The target is a DUF551 domain-containing protein from Enterobacterales: MQGTNWVKVSERLPENGEQVLVVDIDGFIYLATHEYCSFQIITKEDGELIETVARFVTHWMPLPPIPEGE

The starting antibody Fv, numbered sequentially along each chain, is: VH: EVQLVQSGAEVKKPGESLKISCKGSGYSSTNYYDGWVRQMPGKGLEWMGYIIPYYNRTRYSEKFKVQVTISADKSISTAYLQWSSLKASDTAMYYCARGDYFTGSPDSDFVWGQGTLVTVSS VL: DIVMTQTPLSLSVTPGQPASISCRSSQSLLEYNGKNQLHWYLQKPGQSPQLLIYEASNRASGVPDRFSGSGSGTDFTLKISRVEAEDVGVYYCMQEDTRIPTFGQGTKVEIK

Co-folded model of the target and the binder:
């Protein structure tokens, strides 16, 4: 069933500045940067990119390795 | 200038259906969720559930899970609360409240609608 | 569901005197980011609820400094240092630690 590296935020947090995948209580997965116990994400509002905070994050994991060439 | 405007008061009989609405104006963000709050006469506030329109996700309080349907039409920034068969115990004030789905700061407070009074009596 | 319990449920206060309202949650509201997901609202007669205090102790914009919040984990307190006539209404604590928030029963504050 498992095969994931998901870590509960209640057990440990990533390093400050680390990019990670997060999952929230609704099952949405985001790319985020951890800063000072917050998970910063980029969203698009009115055609502009803005930085905001993911809410209700339950787990995080390291980014998967970049795929090799074609 | 951000506002939520709810549909007008309703007087209904038991067994009738009803759909009330909550329309946002002054909004340009897609990262919001709309919740519904019931206040029975002389009683406190109760969250019923919410919808995240752009992700088409709903969640219900266990108490309300089978009693109402929450839906939305994101193209017109409108959320709905719907009963298929009203009961006298559904008599209450119903508020909608819109929050920012992603913000971690509640100083970006909910925007509240003005309330819709629903009266169900024979 | 997280149960929120307020005491007292009703409070009659002489103008200019302090008031204190207690709120207890059935489980800790302190999150991994060090913040308590506990907020205080006032519903004045005939109005929608308005935010007073967020994250246990922070005053919302425009809220007078006679309002203060304290507490952490499961026990929280709202204090009004000097109650004024405009403070009449029902005060609610609300947890936002789960996607579906939960209100306390409310505390009706009146001037005597």
């Amino acid at each position: 069933m498992q095969g994931t590296n998901w870590v509960k935020v209640s057990e440990r947090l990533p390093e400050n500045g680390e990019q990670v995948l997060v999952v929230d209580i609704d099952g949405f997965i985001y790319l985020a940067t951890h800063e000072y116990c917050s998970f910063q994400i980029i969203t698009k509002e009115d055609g502009e990119l803005i930085e905001t905070v993911a809410r209700f994050v339950t787990h995080w994991m390291p980014l998967p390795p970049i795929p090799e060439g074609e | 200038e951000v506002q939520l405007v709810q549909s007008g008061a309703e007087v209904k009989k038991p067994g009738e259906s009803l759909k009330i609405s909550c329309k946002g104006s002054g909004y340009s963000s897609t990262n919001y969720y709309d919740g519904w709050v019931r206040q029975m006469p002389g009683k406190g506030l109760e969250w019923m559930g919410y919808i995240i329109p752009y992700y088409n996700r709903t969640r219900y309080s266990e108490k309300f899970k089978v009693q109402v349907t929450i839906s939305a039409d994101k193209s017109i920034s409108t959320a709905y609360l719907q009963w298929s068969s009203l009961k006298a115990s559904d008599t209450a004030m119903y508020y909608c409240a819109r929050g920012d789905y992603f913000t971690g700061s509640p100083d970006s407070d909910f925007v509240w609608g003005q309330g819709t009074l629903v009266t169900v009596s024979s | 569901d997280i149960v929120m319990t307020q005491t007292p449920l009703s409070l009659s206060v002489t103008p200019g005197q302090p008031a204190s309202i207690s709120c207890r949650s059935s489980q800790s509201l302190l999150e991994y980011n060090g913040k308590n997901q506990l907020h205080w609202y006032l519903q004045k007669p005939g109005q929608s609820p308005q935010l007073l205090i967020y994250e246990a102790s922070n005053r919302a914009s425009g809220v007078p400094d006679r309002f203060s919040g304290s507490g952490s984990g499961t026990d929280f307190t709202l204090k009004i240092s000097r109650v004024e006539a405009e403070d009449v209404g029902v005060y609610y604590c609300m947890q936002e630690d789960t996607r579906i928030p939960t209100f306390g029963q409310g505390t009706k504050v009146e001037i005597k």

All structures and effects are computational predictions, unconfirmed by experiment.

The first trial combines VH N31K with VL Y32L. N31 hydrogen-bonds to target E45, and Y32 rests against target V9, L13 and F39. Predicted affinity holds level, so the starting design remains the parent. K31 only grazes target T43 to E45 and L32 moves to target C37, suggesting that neither original side chain is essential here.

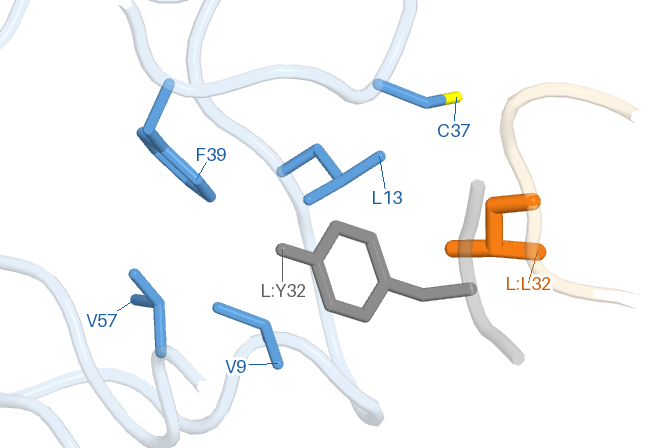
VL Y32L is shown with the old side chain gray, the new one orange, and target V9, L13, C37 and F39 blue. These views use one predicted model apiece and draw its polar contacts as dashes; the description keeps to bonds found in a majority of the models.

VH R57G removes a CDR-H2 side chain that lies against target F28. The variant ranks about the same and is not kept. G57 has no stable contact and VH R59 loses its salt bridge to target D26, so both interactions appear dispensable in this parent.

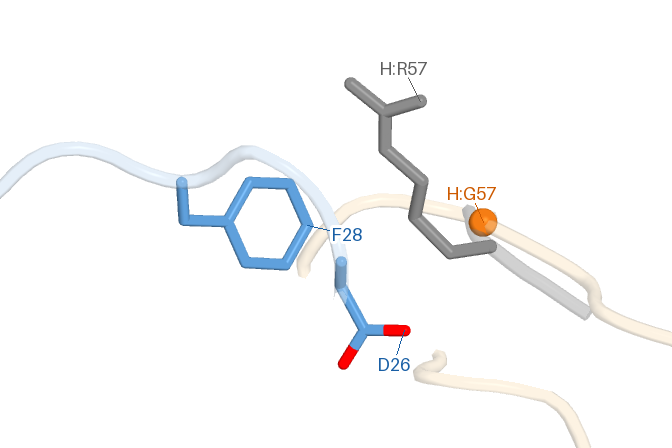
VH R57G is shown with target D26 and F28.

VH S28N/D100Q alters residues that skim target D46 and R55, respectively. Predicted binding is essentially unchanged, and the parent stays. N28 still skims D46 and Q100 just reaches target E45, contacts probably too faint to matter.

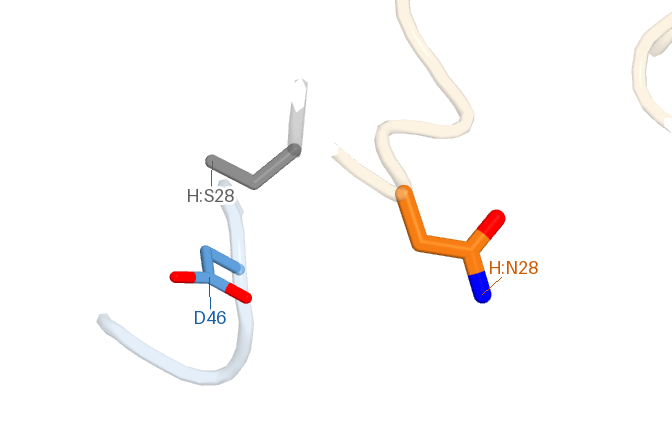
VH S28N appears beside target D46.

VH R57G returns with VL Y32G, removing the side chains that meet target F28 and the target V9, L13 and F39 patch. This variant is a poorer predicted binder and is dropped. It cannot be placed reliably on the target. Since R57G alone is neutral, Y32G is the likelier cause, perhaps because glycine lacks the nonpolar bulk that leucine retains.

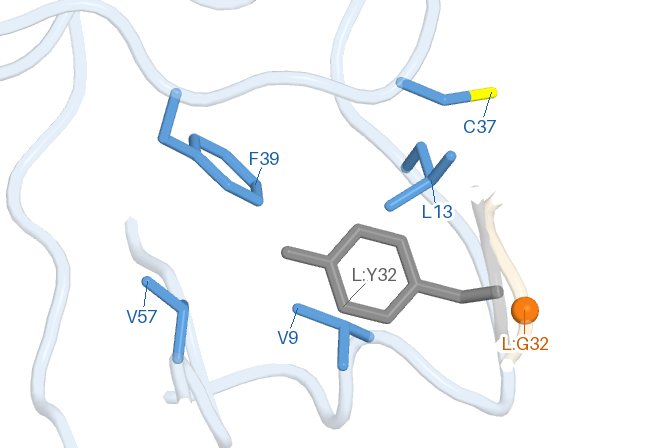
VL Y32G is overlaid on the parent's pose near target V9, L13 and F39.

Next, VH S28N, at the fringe of target D46, accompanies VL R99L in CDR-L3, where arginine forms a salt bridge with target D26 and contacts target F56. The pair performs like the parent in silico and is not retained. N28 stays peripheral, while L99 meets target I25 and VH Y101 gains target F56, nonpolar packing that may offset the lost charge pair.

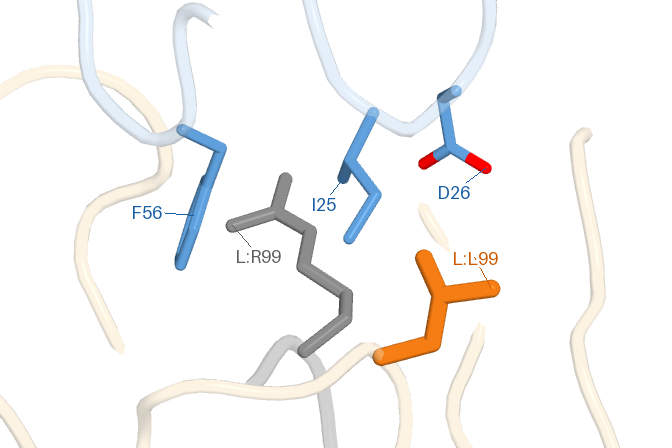
VL R99L is shown among target I25, D26 and F56.

In VH R57F/T103E, the outgoing arginine touches target F28, and the CDR-H3 threonine has a backbone hydrogen bond with target R55. Predicted affinity rises sharply, and this variant becomes the parent. F57 covers target D26 and F28. E103 makes backbone hydrogen bonds with target T52 and V53, the latter main chain to main chain, and lies against V53 and R55. VH N31 also gains a bond to the target K44 backbone. Anchoring CDR-H3 along the target strand plausibly helps, although neither substitution is tested alone.

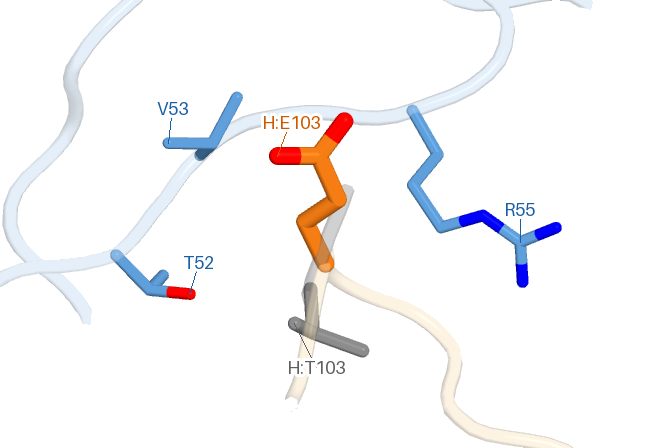
VH T103E appears with target T52, V53 and R55.

VH F102Y and VL R99Y place tyrosine in both CDR3 loops. F102 sits among target Y30, I41, T43 and T52, while R99 now pairs with target D24 and D26. The variant ranks far worse and is discarded. No dependable binding mode emerges; a hydroxyl in a largely nonpolar site, the lost salt bridges, or both could be responsible.

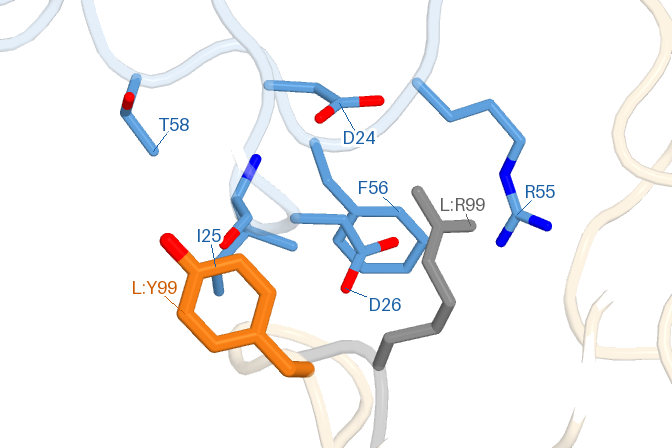
VL R99Y is overlaid on the parent's pose near target D24, D26 and F56.

VH R59H/E103N replaces an arginine bonded to target D26 and the I25 backbone, together with the glutamate running along target T52 and V53. The combination is predicted to weaken binding greatly and is set aside. Its placement is uncertain. Both new side chains are shorter and may fail to reach their partners, but their effects cannot be separated.

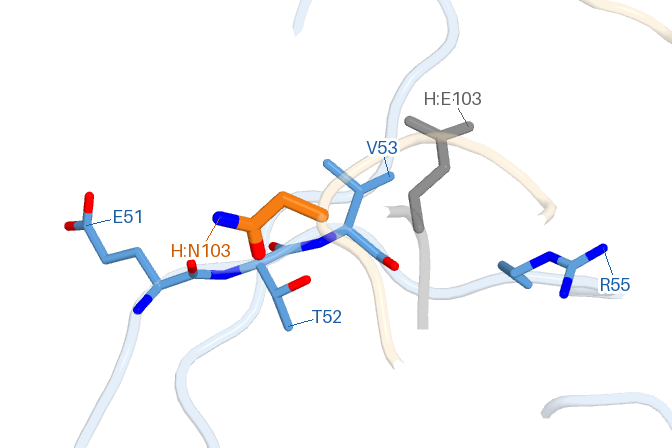
VH E103N is overlaid on the parent's pose beside target T52, V53 and R55.

VL D97L changes a CDR-L3 residue that only brushes target F56. It outperforms the parent in silico and is carried forward. L97 is just as marginal, so the contacts do not explain the gain, though removing a negative charge from a loop facing target D24 and D26 may help.

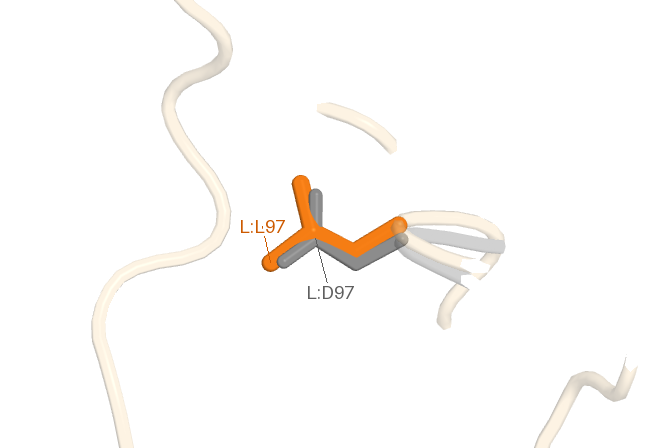
VL D97L is shown with no target residue near enough to draw.

VH T30V/F57Y involves a threonine with a backbone hydrogen bond to target E45 and the ring covering target D26 and F28. Predicted affinity falls steeply, and the parent stands. The Fv shifts, leaving V30 near target S10 and E11 and Y57 on target Y36, and VH N31 loses target K44. Either substitution might destabilize the earlier arrangement.

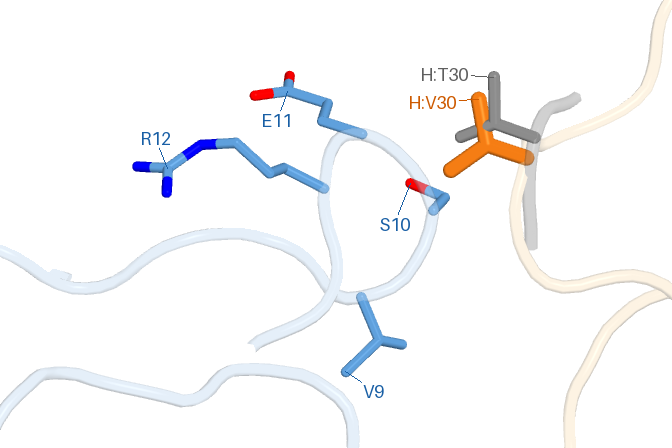
VH T30V is shown near target S10 and E11, with the parent overlaid on the new pose.

VH F102M exchanges the ring nestled among target Y30, I41, T43 and T52 for a flexible chain. The result is a much poorer predicted binder and is not kept. M102 loses T43, and hydrogen bonds from VH N31, R59 and Y101 to target K44, I25 and D26 disappear. The phenyl ring apparently fills this site in a way that also seats the neighboring loops.

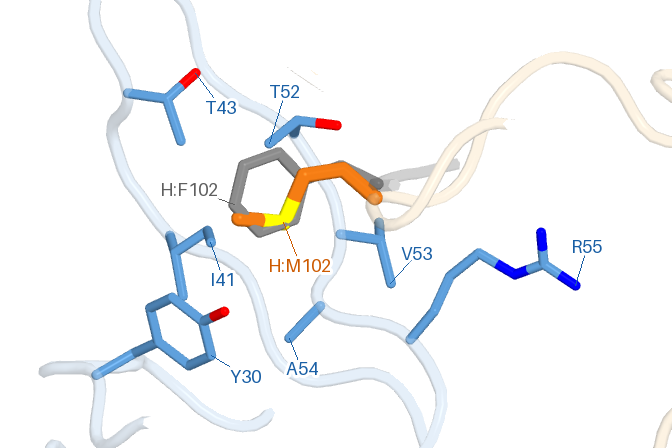
VH F102M appears among target Y30, I41, T43 and T52.

VH Y33F/Y55F strips the hydroxyls from Y33, which grazes target R55, and Y55, which leans on target F28. The pair underperforms in silico and is dropped. F55 still meets F28, whereas F33 has no persistent contact. These small differences leave the decline unexplained.

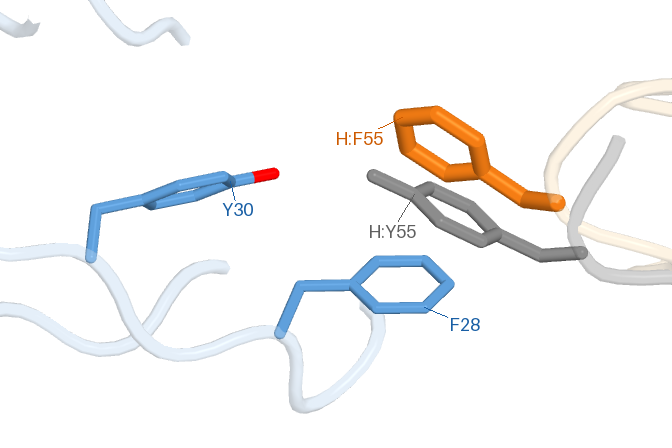
VH Y55F is shown with target F28 and Y30.

VL R99G deletes the side chain that bridges target D24 and D26 and rests on F56, close to the like charge of target R55. Predicted affinity falls markedly, leaving the parent in place. The variant has no well-defined pose. Glycine offers neither salt bridges nor the alternative packing seen earlier with leucine, which may account for the loss.

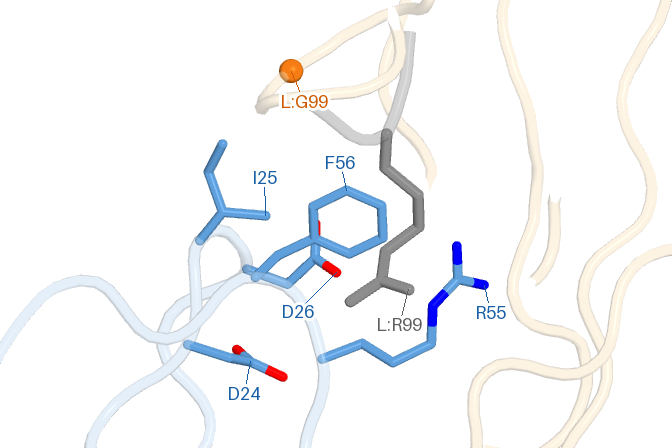
VL R99G is overlaid on the parent's pose near target D24, D26, R55 and F56.

VH Y33R introduces a charge where the CDR-H1 tyrosine lightly touches target R55. It ranks far worse and is rejected. R33 lies close to R55, and packing of VH Y50 on target D26 and VL T98 on target I25 is lost. Repulsion between the arginines is a likely cause.

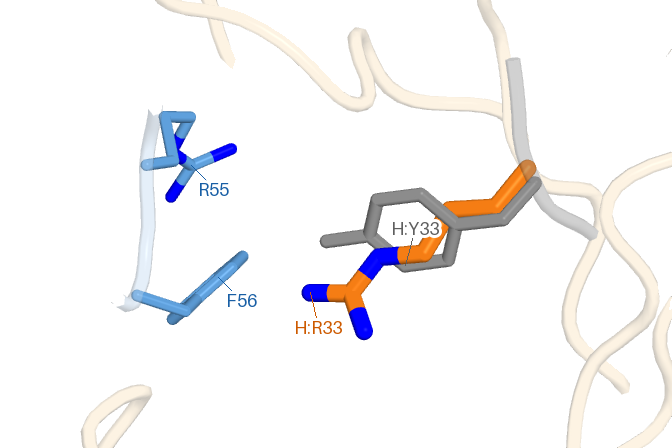
VH Y33R appears beside target R55 and F56.

VL R99S puts a small polar residue in place of the arginine engaging target D24, D26 and F56. The substitution is predicted to weaken binding severely and is not adopted. In a shifted pose, S99 scarcely reaches target V53, and CDR-H1 bonds to target K44 and E45 break. Serine, like glycine, seems too small to compensate for the missing charge.

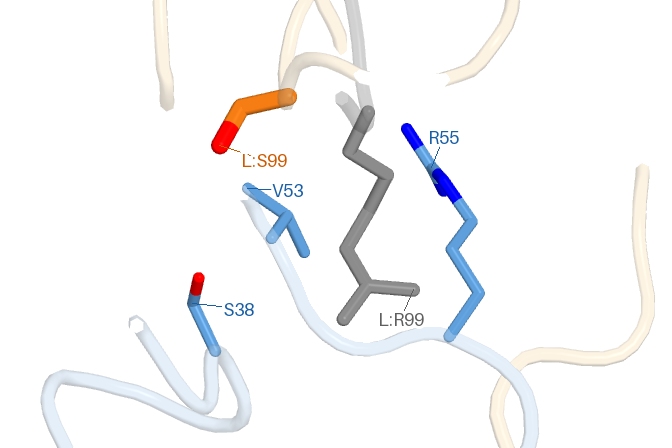
VL R99S is shown near target S38, V53 and R55, with the parent overlaid on the new pose.

VH N31F/D100G replaces the asparagine bonded to target E45 and the K44 backbone, and an aspartate that now has a backbone hydrogen bond with target R55. The variant underperforms heavily in silico and is discarded. The Fv moves, with F31 against target T43 and G100 out of stable contact, while VH Y101 and E103 lose bonds to target D26 and T52. Both positions accepted polar replacements in the starting design, so aromatic bulk at 31 or added flexibility at 100 may be at fault.

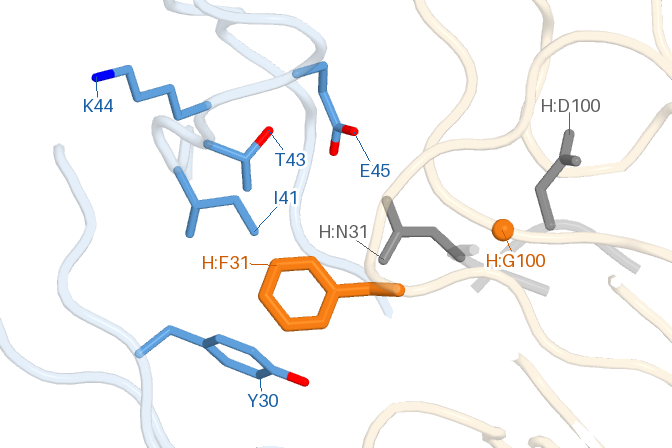
VH N31F/D100G is shown with target T43, K44 and E45.

VH Y55T/F57K replaces two CDR-H2 rings, both on target F28, with F57 also on target D26. This variant is a better predicted binder and becomes the parent. T55 and K57 keep contact with F28, K57 hydrogen-bonds to the D26 backbone, and VH Y101 gains packing against both. The new bond and extra room for Y101 may contribute, though neither substitution can be credited individually.

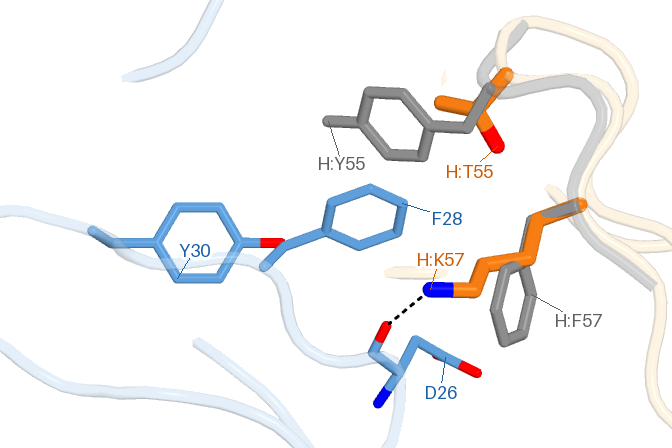
VH Y55T/F57K appears with target D26, F28 and Y30.

The best design carries VH Y55T/R57K/T103E and VL D97L, and is a far better predicted binder than the start: VH: EVQLVQSGAEVKKPGESLKISCKGSGYSSTNYYDGWVRQMPGKGLEWMGYIIPYTNKTRYSEKFKVQVTISADKSISTAYLQWSSLKASDTAMYYCARGDYFEGSPDSDFVWGQGTLVTVSS VL: DIVMTQTPLSLSVTPGQPASISCRSSQSLLEYNGKNQLHWYLQKPGQSPQLLIYEASNRASGVPDRFSGSGSGTDFTLKISRVEAEDVGVYYCMQELTRIPTFGQGTKVEIK

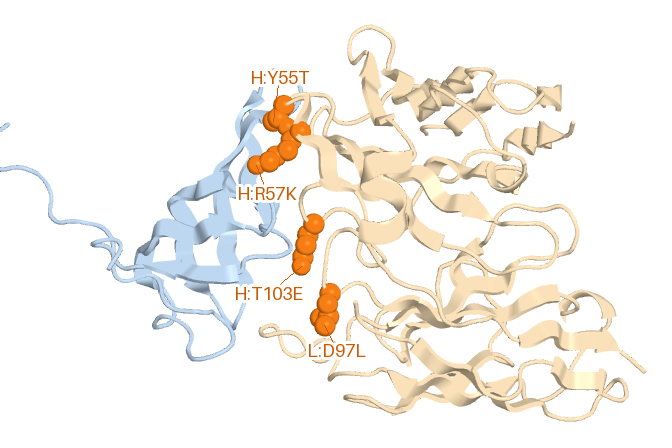
The final complex shows the target in pale blue, the binder in pale orange, and side chains differing from the start as orange spheres.

Against this target, the predictions favor a CDR-H3 with phenylalanine at VH 102, set among target Y30, I41, T43 and T52, and glutamate at VH 103 along target T52 and V53, though the latter is tested only in pairs. Target D24 and D26 suit hydrogen-bond donors and positive charge, supplied by VH Y50, Y101 and K57 and by VL R99. Target F28 needs no aromatic partner at VH 55 or 57. Polar VH S29, T30 and N31 engage target K44 and E45, VL E96 pairs with target R55, VL 32 appears to need nonpolar bulk, and leucine is preferred to aspartate at VL 97. The predictions disfavor methionine at VH 102, small residues at VL 99, and a positive charge at VH 33 beside target R55.